# Redesigning a nanobody against ribosomal protein bS18

The target was the bacterial small ribosomal subunit protein bS18: MAGGRRGGRAKRRKVCYFTSNGITHIDYKDVDLLKKFVSERGKILPRRVTGTNAKYQRKLTAAIKRARQMALLPYVSGE

The starting nanobody, numbered sequentially along its chain, was: QVQLVESGGGLVQPGGSLRLSCAASGSIASSDFMGWYRQAPGKQRELVAHITSSGNTNYADSVKGRFTISRDNAKNTVYLQMNSLKPEDTAVYYCNEQRLKLNYDYGRTLEVYESWGQGTQVTVSS

The predicted pose of the binder on its target:
Amino acid sequence: MAGGRRGGRAKRRKVCYFTSNGITHIDYKDVDLLKKFVSERGKILPRRVTGTNAKYQRKLTAAIKRARQMALLPYVSGE
Amino acid sequence: QVQLVESGGGLVQPGGSLRLSCAASGSIASSDFMGWYRQAPGKQRELVAHITSSGNTNYADSVKGRFTISRDNAKNTVYLQMNSLKPEDTAVYYCNEQRLKLNYDYGRTLEVYESWGQGTQVTVSS
């Protein structure tokens, strides 16, 4: 039957979540979002894992560190 | 992957209001990002507003104070209330949904799965 259908799963190449969505401010109180960018142990995921560009990696890191200080996110496990 | 259907577009006078709806074919409770984008003729698609799973919202500067995004997880629907409409708001409005998933196959990567609606036309007569 005609009508091309792309095979495989619907996934996207790794791209900067913030740039691709036009997000310029990262709110430290958005805990559910920030959790996507930390590991199960609570370590901040590196750019090679998330695709975050350098500018937003710095903003993301600052937001996560602030969330830790405000007890909204845990520090790295073993503390 | 959910299917998204926009509705509520139409022709409106400057200063008027419209409410756009985006109905999802499945649960949006775990959608990390629900967003409205717009594309005017000859322009690139731009973010208008988004709402995260925790309910945090963000707006383009051009629509702040005039547009409100909200979600109703029980109805699997996202809304864009558009007030004080201007001719420059004329565009096709698209709904977008994204889910972020950490994938351990072939190494560790954060993957984005997304869906787009078909778009609904909003025309603000001058």

Every structure and binding outcome described here came from computation, and none was measured.

## 1. N56Y, Y113L and E114D

With N56Y, Y113L and E114D, the predicted association with the target seemed to improve. In CDR2, N56 had engaged target D30, whereas the larger tyrosine lay against K29 and D30 and hydrogen-bonded to D27. In CDR3, D114 gained a salt bridge to target R12 and a backbone hydrogen bond with A10, while L113 only grazed the target. Either gain could have helped, and this variant became the incumbent.

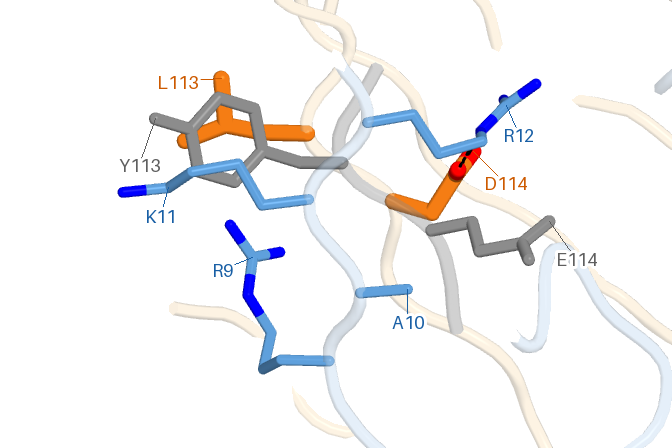
E114D and Y113L beside target R9, A10, K11 and R12, with old side chains gray, new ones orange and target residues blue. Only one of the repeated predictions is pictured each time, with dashes for its possible hydrogen bonds; a bond that most other predictions lack is treated as absent in the text.

## 2. F33I and S53H

What F33I and S53H did to predicted binding was weaken it. In CDR1, F33 had rested on target D32 and L33, but isoleucine met Y17 instead. H53 gained a hydrogen bond to target D32, yet the pose shifted and the binder's own D32 lost its packing against target K36. A new local bond apparently did not repay the rearrangement.

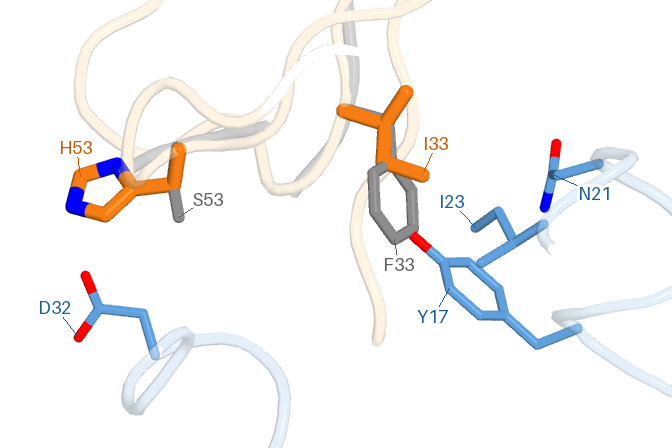
F33I and S53H near target Y17, N21, I23 and D32, with the old binder laid onto the new pose.

## 3. F33V, L110W and L113T

The computed change in binding for F33V, L110W and L113T was a large decrease. No reliable pose emerged, so we had only the old contacts to reason from. L110 had nestled against target F37 and T50, its backbone bonded to V49. Tryptophan may have been too bulky there, though shrinking F33 could also have hurt.

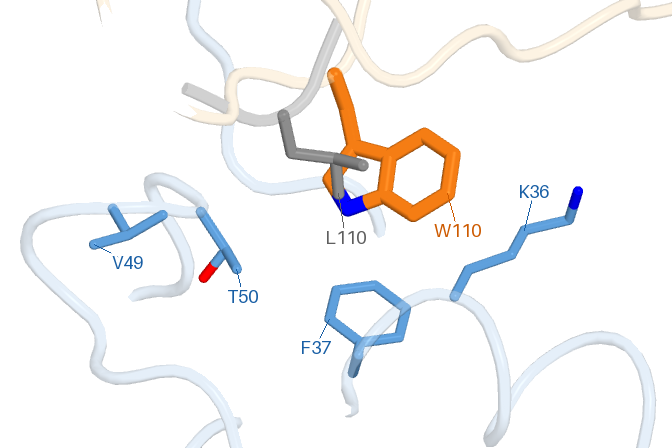
L110W with target K36, F37, V49 and T50.

## 4. D32T, E97L and L110W

Applied to the incumbent, D32T, E97L and L110W strongly disfavored predicted binding. Again the model could not place the binder with confidence. Threonine removed the charge that paired binder D32 with target K36, while E97 had made no steady contact. The recurrence of L110W raised suspicion without isolating it.

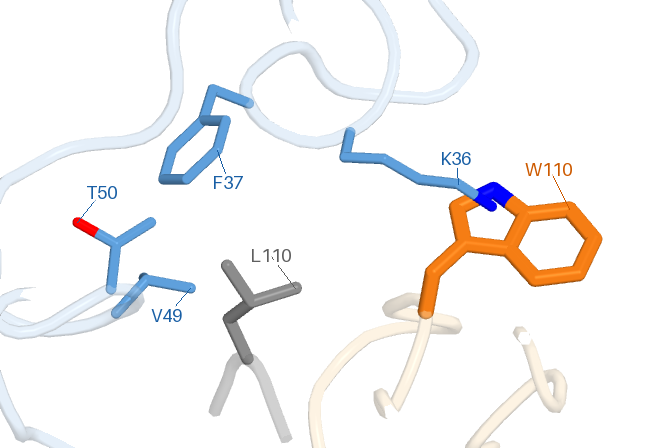
L110W near target K36, F37, V49 and T50, with the variant laid onto the earlier design's pose.

## 5. Y56M and V112A

For the binder carrying Y56M and V112A, predicted association was heavily disfavored relative to the incumbent. The pose was uncertain. Methionine lacked the hydroxyl that Y56 had offered target D27, and alanine offered less surface than the valine that had leaned on target R12 and Y17. Both losses plausibly mattered.

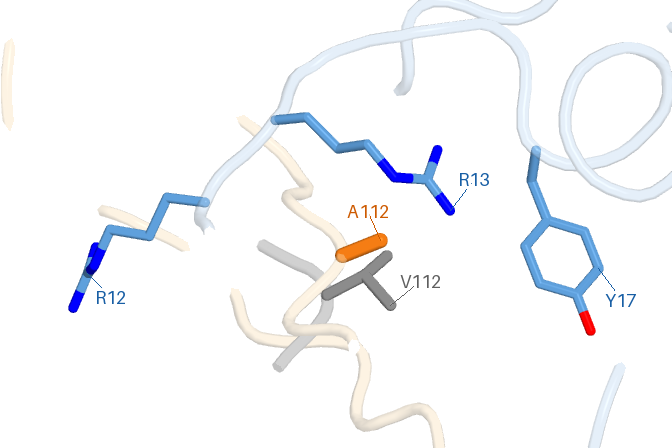
V112A with target R12, R13 and Y17.

## 6. F33A and V112S

With F33A and V112S, the modelled association seemed to deteriorate. A33 merely brushed target Y17, giving up the phenylalanine's contacts with D32 and L33. At binder position 112, the backbone hydrogen bond moved from target R12 to R13, and packing on Y17 disappeared. Small side chains probably left both sites underfilled.

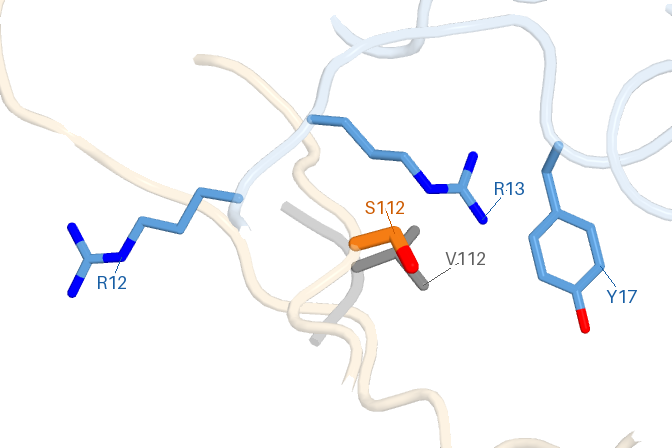
V112S with target R12, R13 and Y17.

## 7. R108P and D114E

What R108P and D114E did was weaken predicted binding. Proline still touched target V49, as arginine had. Glutamate kept the salt bridge to target R12, but the backbone bond with A10 vanished and the pose shifted. Mirroring the first variant, this suggested that the shorter acid let both bonds coexist, although proline may have contributed to the loss.

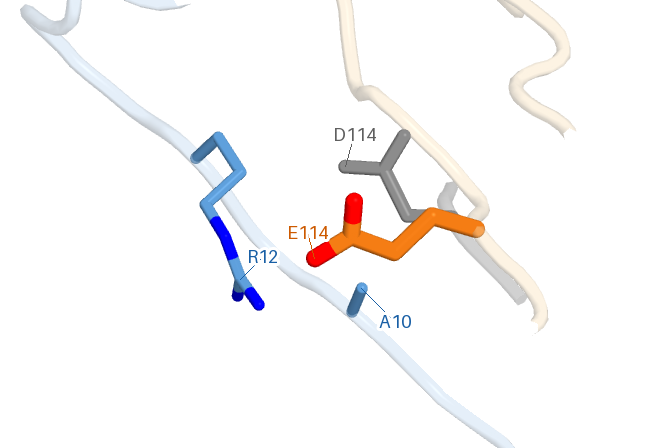
D114E with target A10 and R12.

## 8. F33Y, T52F and Y104R

For F33Y, T52F and Y104R, computed binding fell sharply. The binder found no convincing placement. In CDR2, T52 had hydrogen-bonded to target D32, which phenylalanine's side chain could not do, and F33 had touched the same residue. Enlarging both may have crowded that spot. Y104 had made no lasting contact.

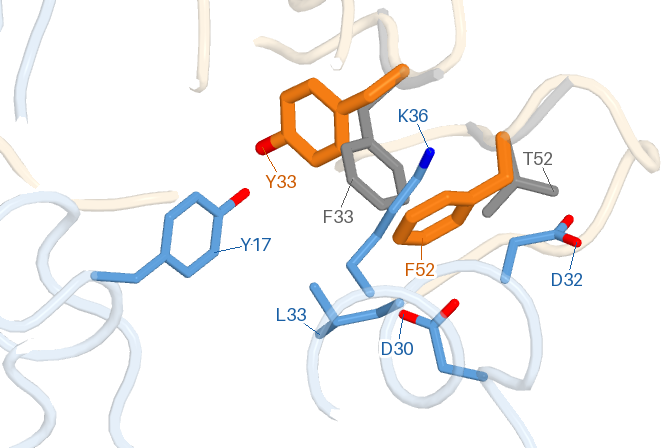
T52F and F33Y near target Y17, D30, D32, L33 and K36, with the variant laid onto the earlier design's pose.

## 9. T52S, Y104R and T109S

Applied to the incumbent, T52S, Y104R and T109S favored predicted binding. Serine preserved the hydrogen bond from position 52 to target D32, and R104 formed a salt bridge with target E40. S109 touched target R13 as well as K14, and binder H50 gained a hydrogen bond to target Y17. So Y104R was tolerable in this company, and all three replacements entered the incumbent.

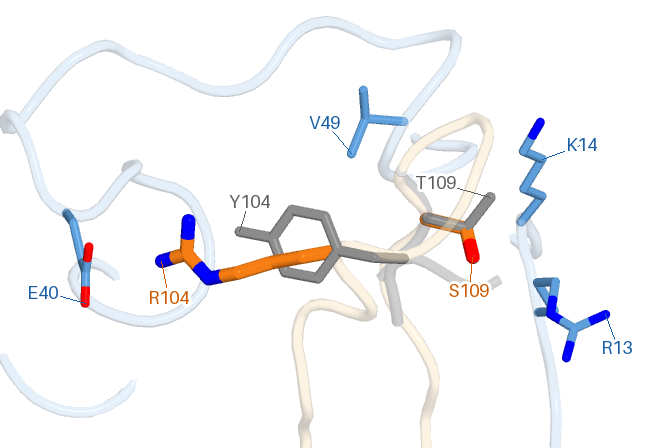
T109S and Y104R with target R13, K14, E40 and V49.

## 10. S109P and L113W

For the binder carrying S109P and L113W, modelled association fell far below the incumbent's. Proline kept target K14 but lost R13, while tryptophan added R9 to the leucine's contact with K11. Farther away, binder H50 let go of target Y17 and I23, and S53 lost its bond to target D32. Stiffening or enlarging CDR3 may thus have unsettled CDR2.

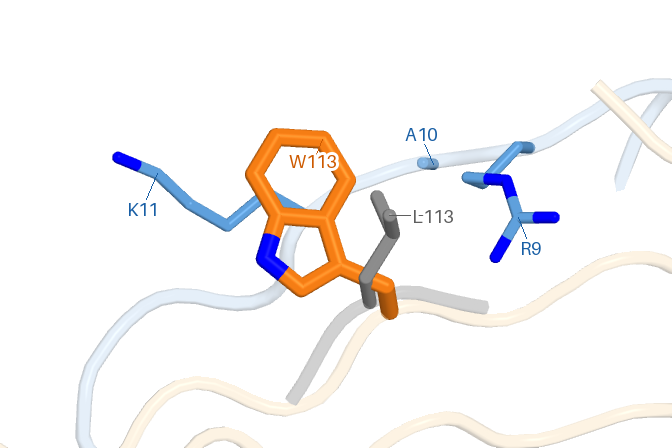
L113W with target R9, A10 and K11.

## 11. L100E and S109M

With L100E and S109M, the predicted association seemed to deteriorate badly. No trustworthy pose remained. L100 had lain against target Y17 and K36, and a carboxylate probably suited that partly buried site poorly, despite the nearby lysine. Methionine also put bulk where a small serine had met target R13 and K14.

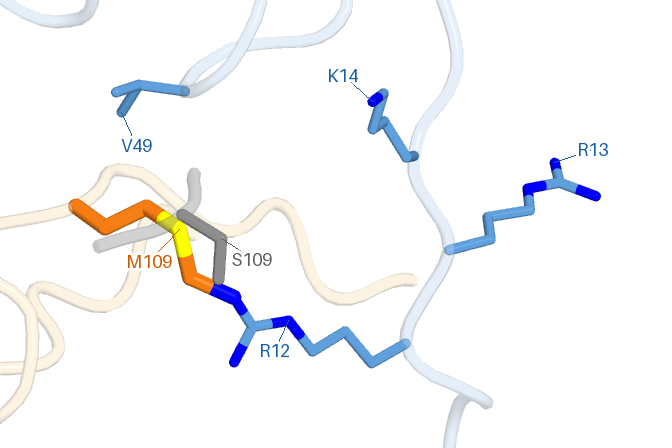
S109M with target R12, R13, K14 and V49.

## 12. L100V, E111K and L113E

What L100V, E111K and L113E did to computed binding was weaken it. The shorter V100 held target K36 but no longer reached Y17. Reversing the charge at binder position 111 erased the salt bridge to target R13, and E113 lost the leucine's contact with K11. Evidently an acid near basic residues did not guarantee a pairing.

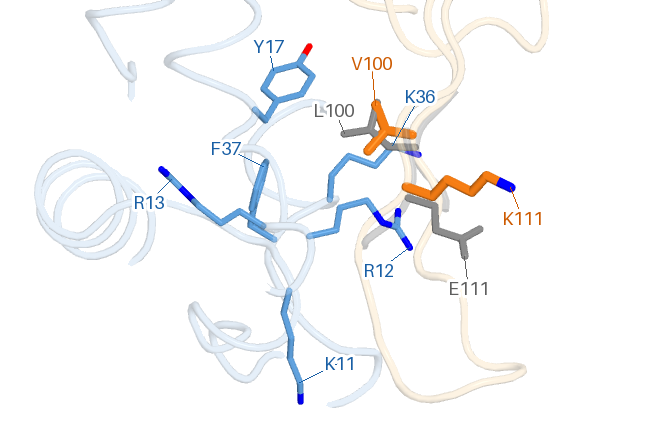
L100V and E111K with target K11, R12, R13, Y17, K36 and F37.

## 13. R108V, S109M and D114N

The predicted change in binding for R108V, S109M and D114N was a decrease. V108 still met target V49, and M109 traded target R13 for R12 as the pose shifted. Neutral N114 lost both the salt bridge to target R12 and the backbone bond with A10, consistent with charge mattering there as well as length.

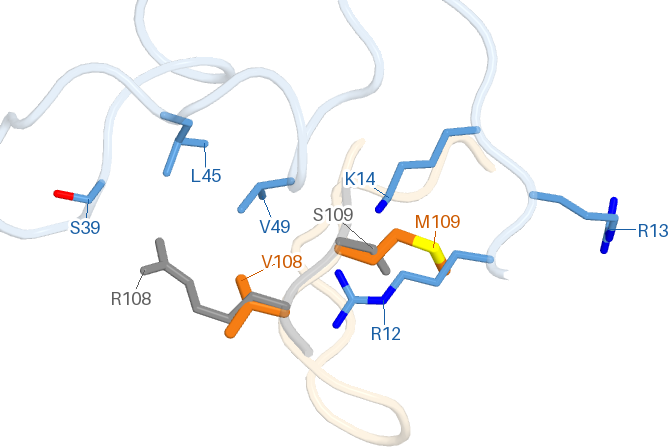
S109M and R108V with target R12, R13, K14, S39, L45 and V49.

## 14. D32E, F33Y and S115Q

Applied to the incumbent, D32E, F33Y and S115Q greatly disfavored modelled binding. The complex had no dependable pose. Glutamate retained the charge that had paired with target K36 but lengthened its reach, and tyrosine added a hydroxyl to the ring resting on target L33. S115 had scarcely touched the target, so the CDR1 replacements were the likelier culprits.

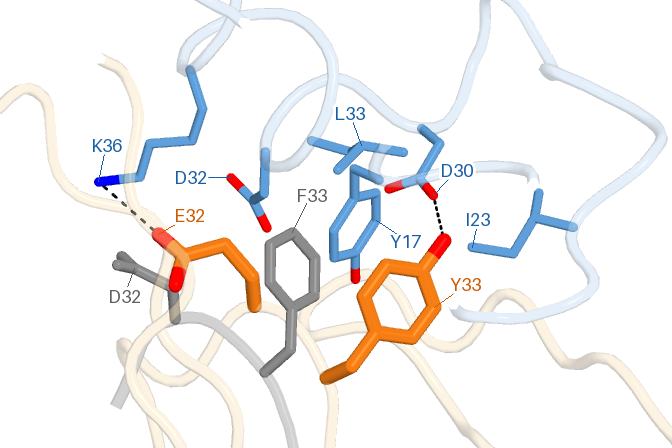
F33Y and D32E with target Y17, I23, D30, D32, L33 and K36.

## 15. Q98N and R99E

For the binder carrying Q98N and R99E, predicted association was favored over the incumbent. N98 kept the glutamine's hydrogen bond to target Y17, though not the one to N21. R99 had lacked a steady partner, whereas E99 formed a salt bridge with target R9, and binder E97 joined it. Presenting an acid to this basic stretch was the likely benefit, and both replacements were carried forward.

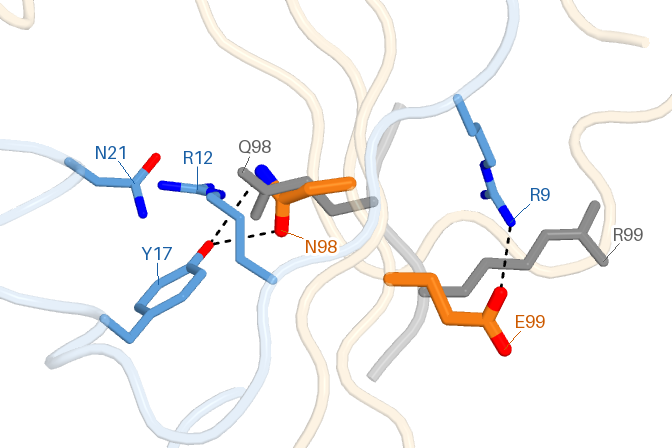
Q98N and R99E with target R9, R12, Y17 and N21.

## 16. R108N and L110F

With R108N and L110F, the computed association seemed to deteriorate severely. Asparagine nearly lost the arginine's contact with target V49. F110 retained the leucine's contacts and added target K36, while binder F33 slipped off target D32. These modest differences did not explain so large a drop.

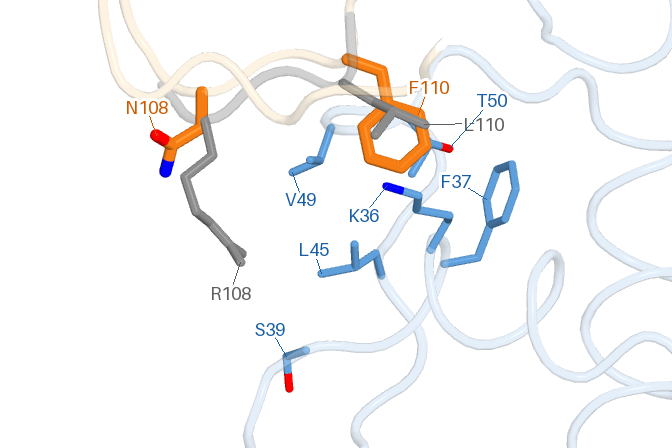
L110F and R108N with target K36, F37, S39, L45, V49 and T50.

## 17. E97Q, L102A and D114Q

What E97Q, L102A and D114Q did to predicted binding was weaken it drastically. No credible pose was found. The glutamines neutralized the acids that had paired with target R9 and R12, while L102 had only skimmed target L45 and V49. Lost charge complementarity seemed the simplest reading.

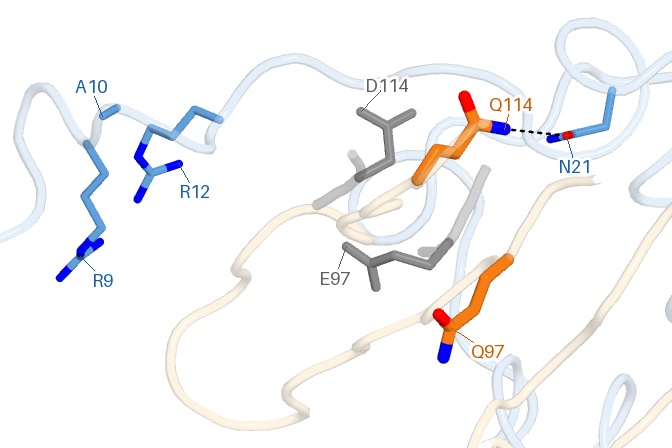
D114Q and E97Q with target R9, A10, R12 and N21.

## 18. S54Y, R108M and L113Y

For S54Y, R108M and L113Y, the modelled change in binding was a steep decrease. Y54 touched target D32 but gave up the serine's hydrogen bonds to it. M108 and Y113 kept their predecessors' partners, yet binder H50 lost target Y17 and I23, and L110 lost its backbone bond with target K14. Added bulk may have loosened the wider interface.

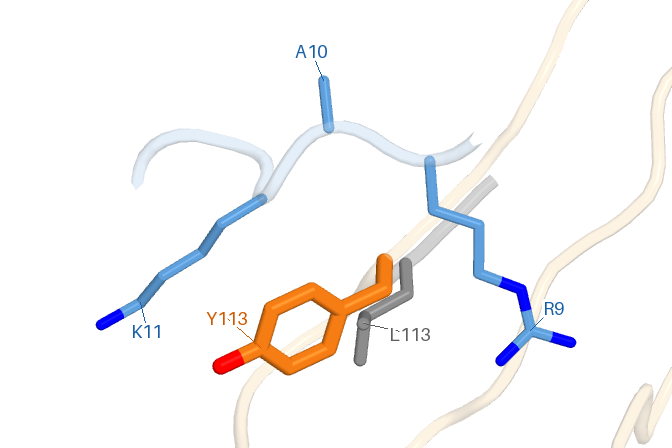
L113Y with target R9, A10 and K11.

## What the predictions favored

The best design was variant 15, with a confidently modelled interface and far better predicted binding than the start: QVQLVESGGGLVQPGGSLRLSCAASGSIASSDFMGWYRQAPGKQRELVAHISSSGYTNYADSVKGRFTISRDNAKNTVYLQMNSLKPEDTAVYYCNENELKLNRDYGRSLEVLDSWGQGTQVTVSS

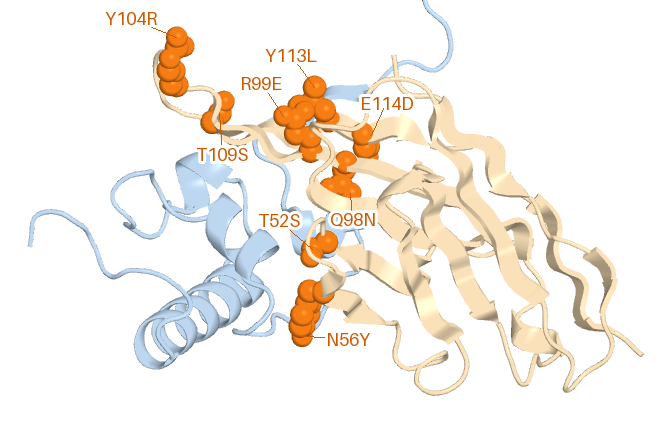
The whole final complex, with the target pale blue, the binder pale orange and side chains that differ from the start as orange spheres.

Because replacements always came in groups, the lessons for single positions remained inferences. Above all, the predictions favored acids facing the target's basic residues: binder E97 and E99 at R9, D114 at R12, E111 at R13, and D32 at K36. They also favored a CDR3 whose L110, V112 and D114 formed backbone bonds with target K14, R12 and A10, respectively.

Medium-sized hydrophobic side chains supplied much of the packing: binder L100 against target Y17, K36 and F37, L110 against F37 and T50, V112 against Y17, and L113 against R9 and K11. Binder F33 covered target D32 and L33, and R108 rested on target V49. Every variant replacing either of those two fared worse.

Target D32 was best served by small hydroxyl side chains, the binder's S52 and S54, and target D27 by the longer Y56. Binder H50 and N98 hydrogen-bonded to target Y17, and a small S109 fitted beside target R13 and K14. Binder R104 was retained, although its salt bridge did not appear in the final interface.

The predictions argued against neutralizing or reversing the paired acids, lengthening binder D32 or D114, shrinking L100 or V112, and placing aromatic rings at binder positions 52, 54, 110 or 113.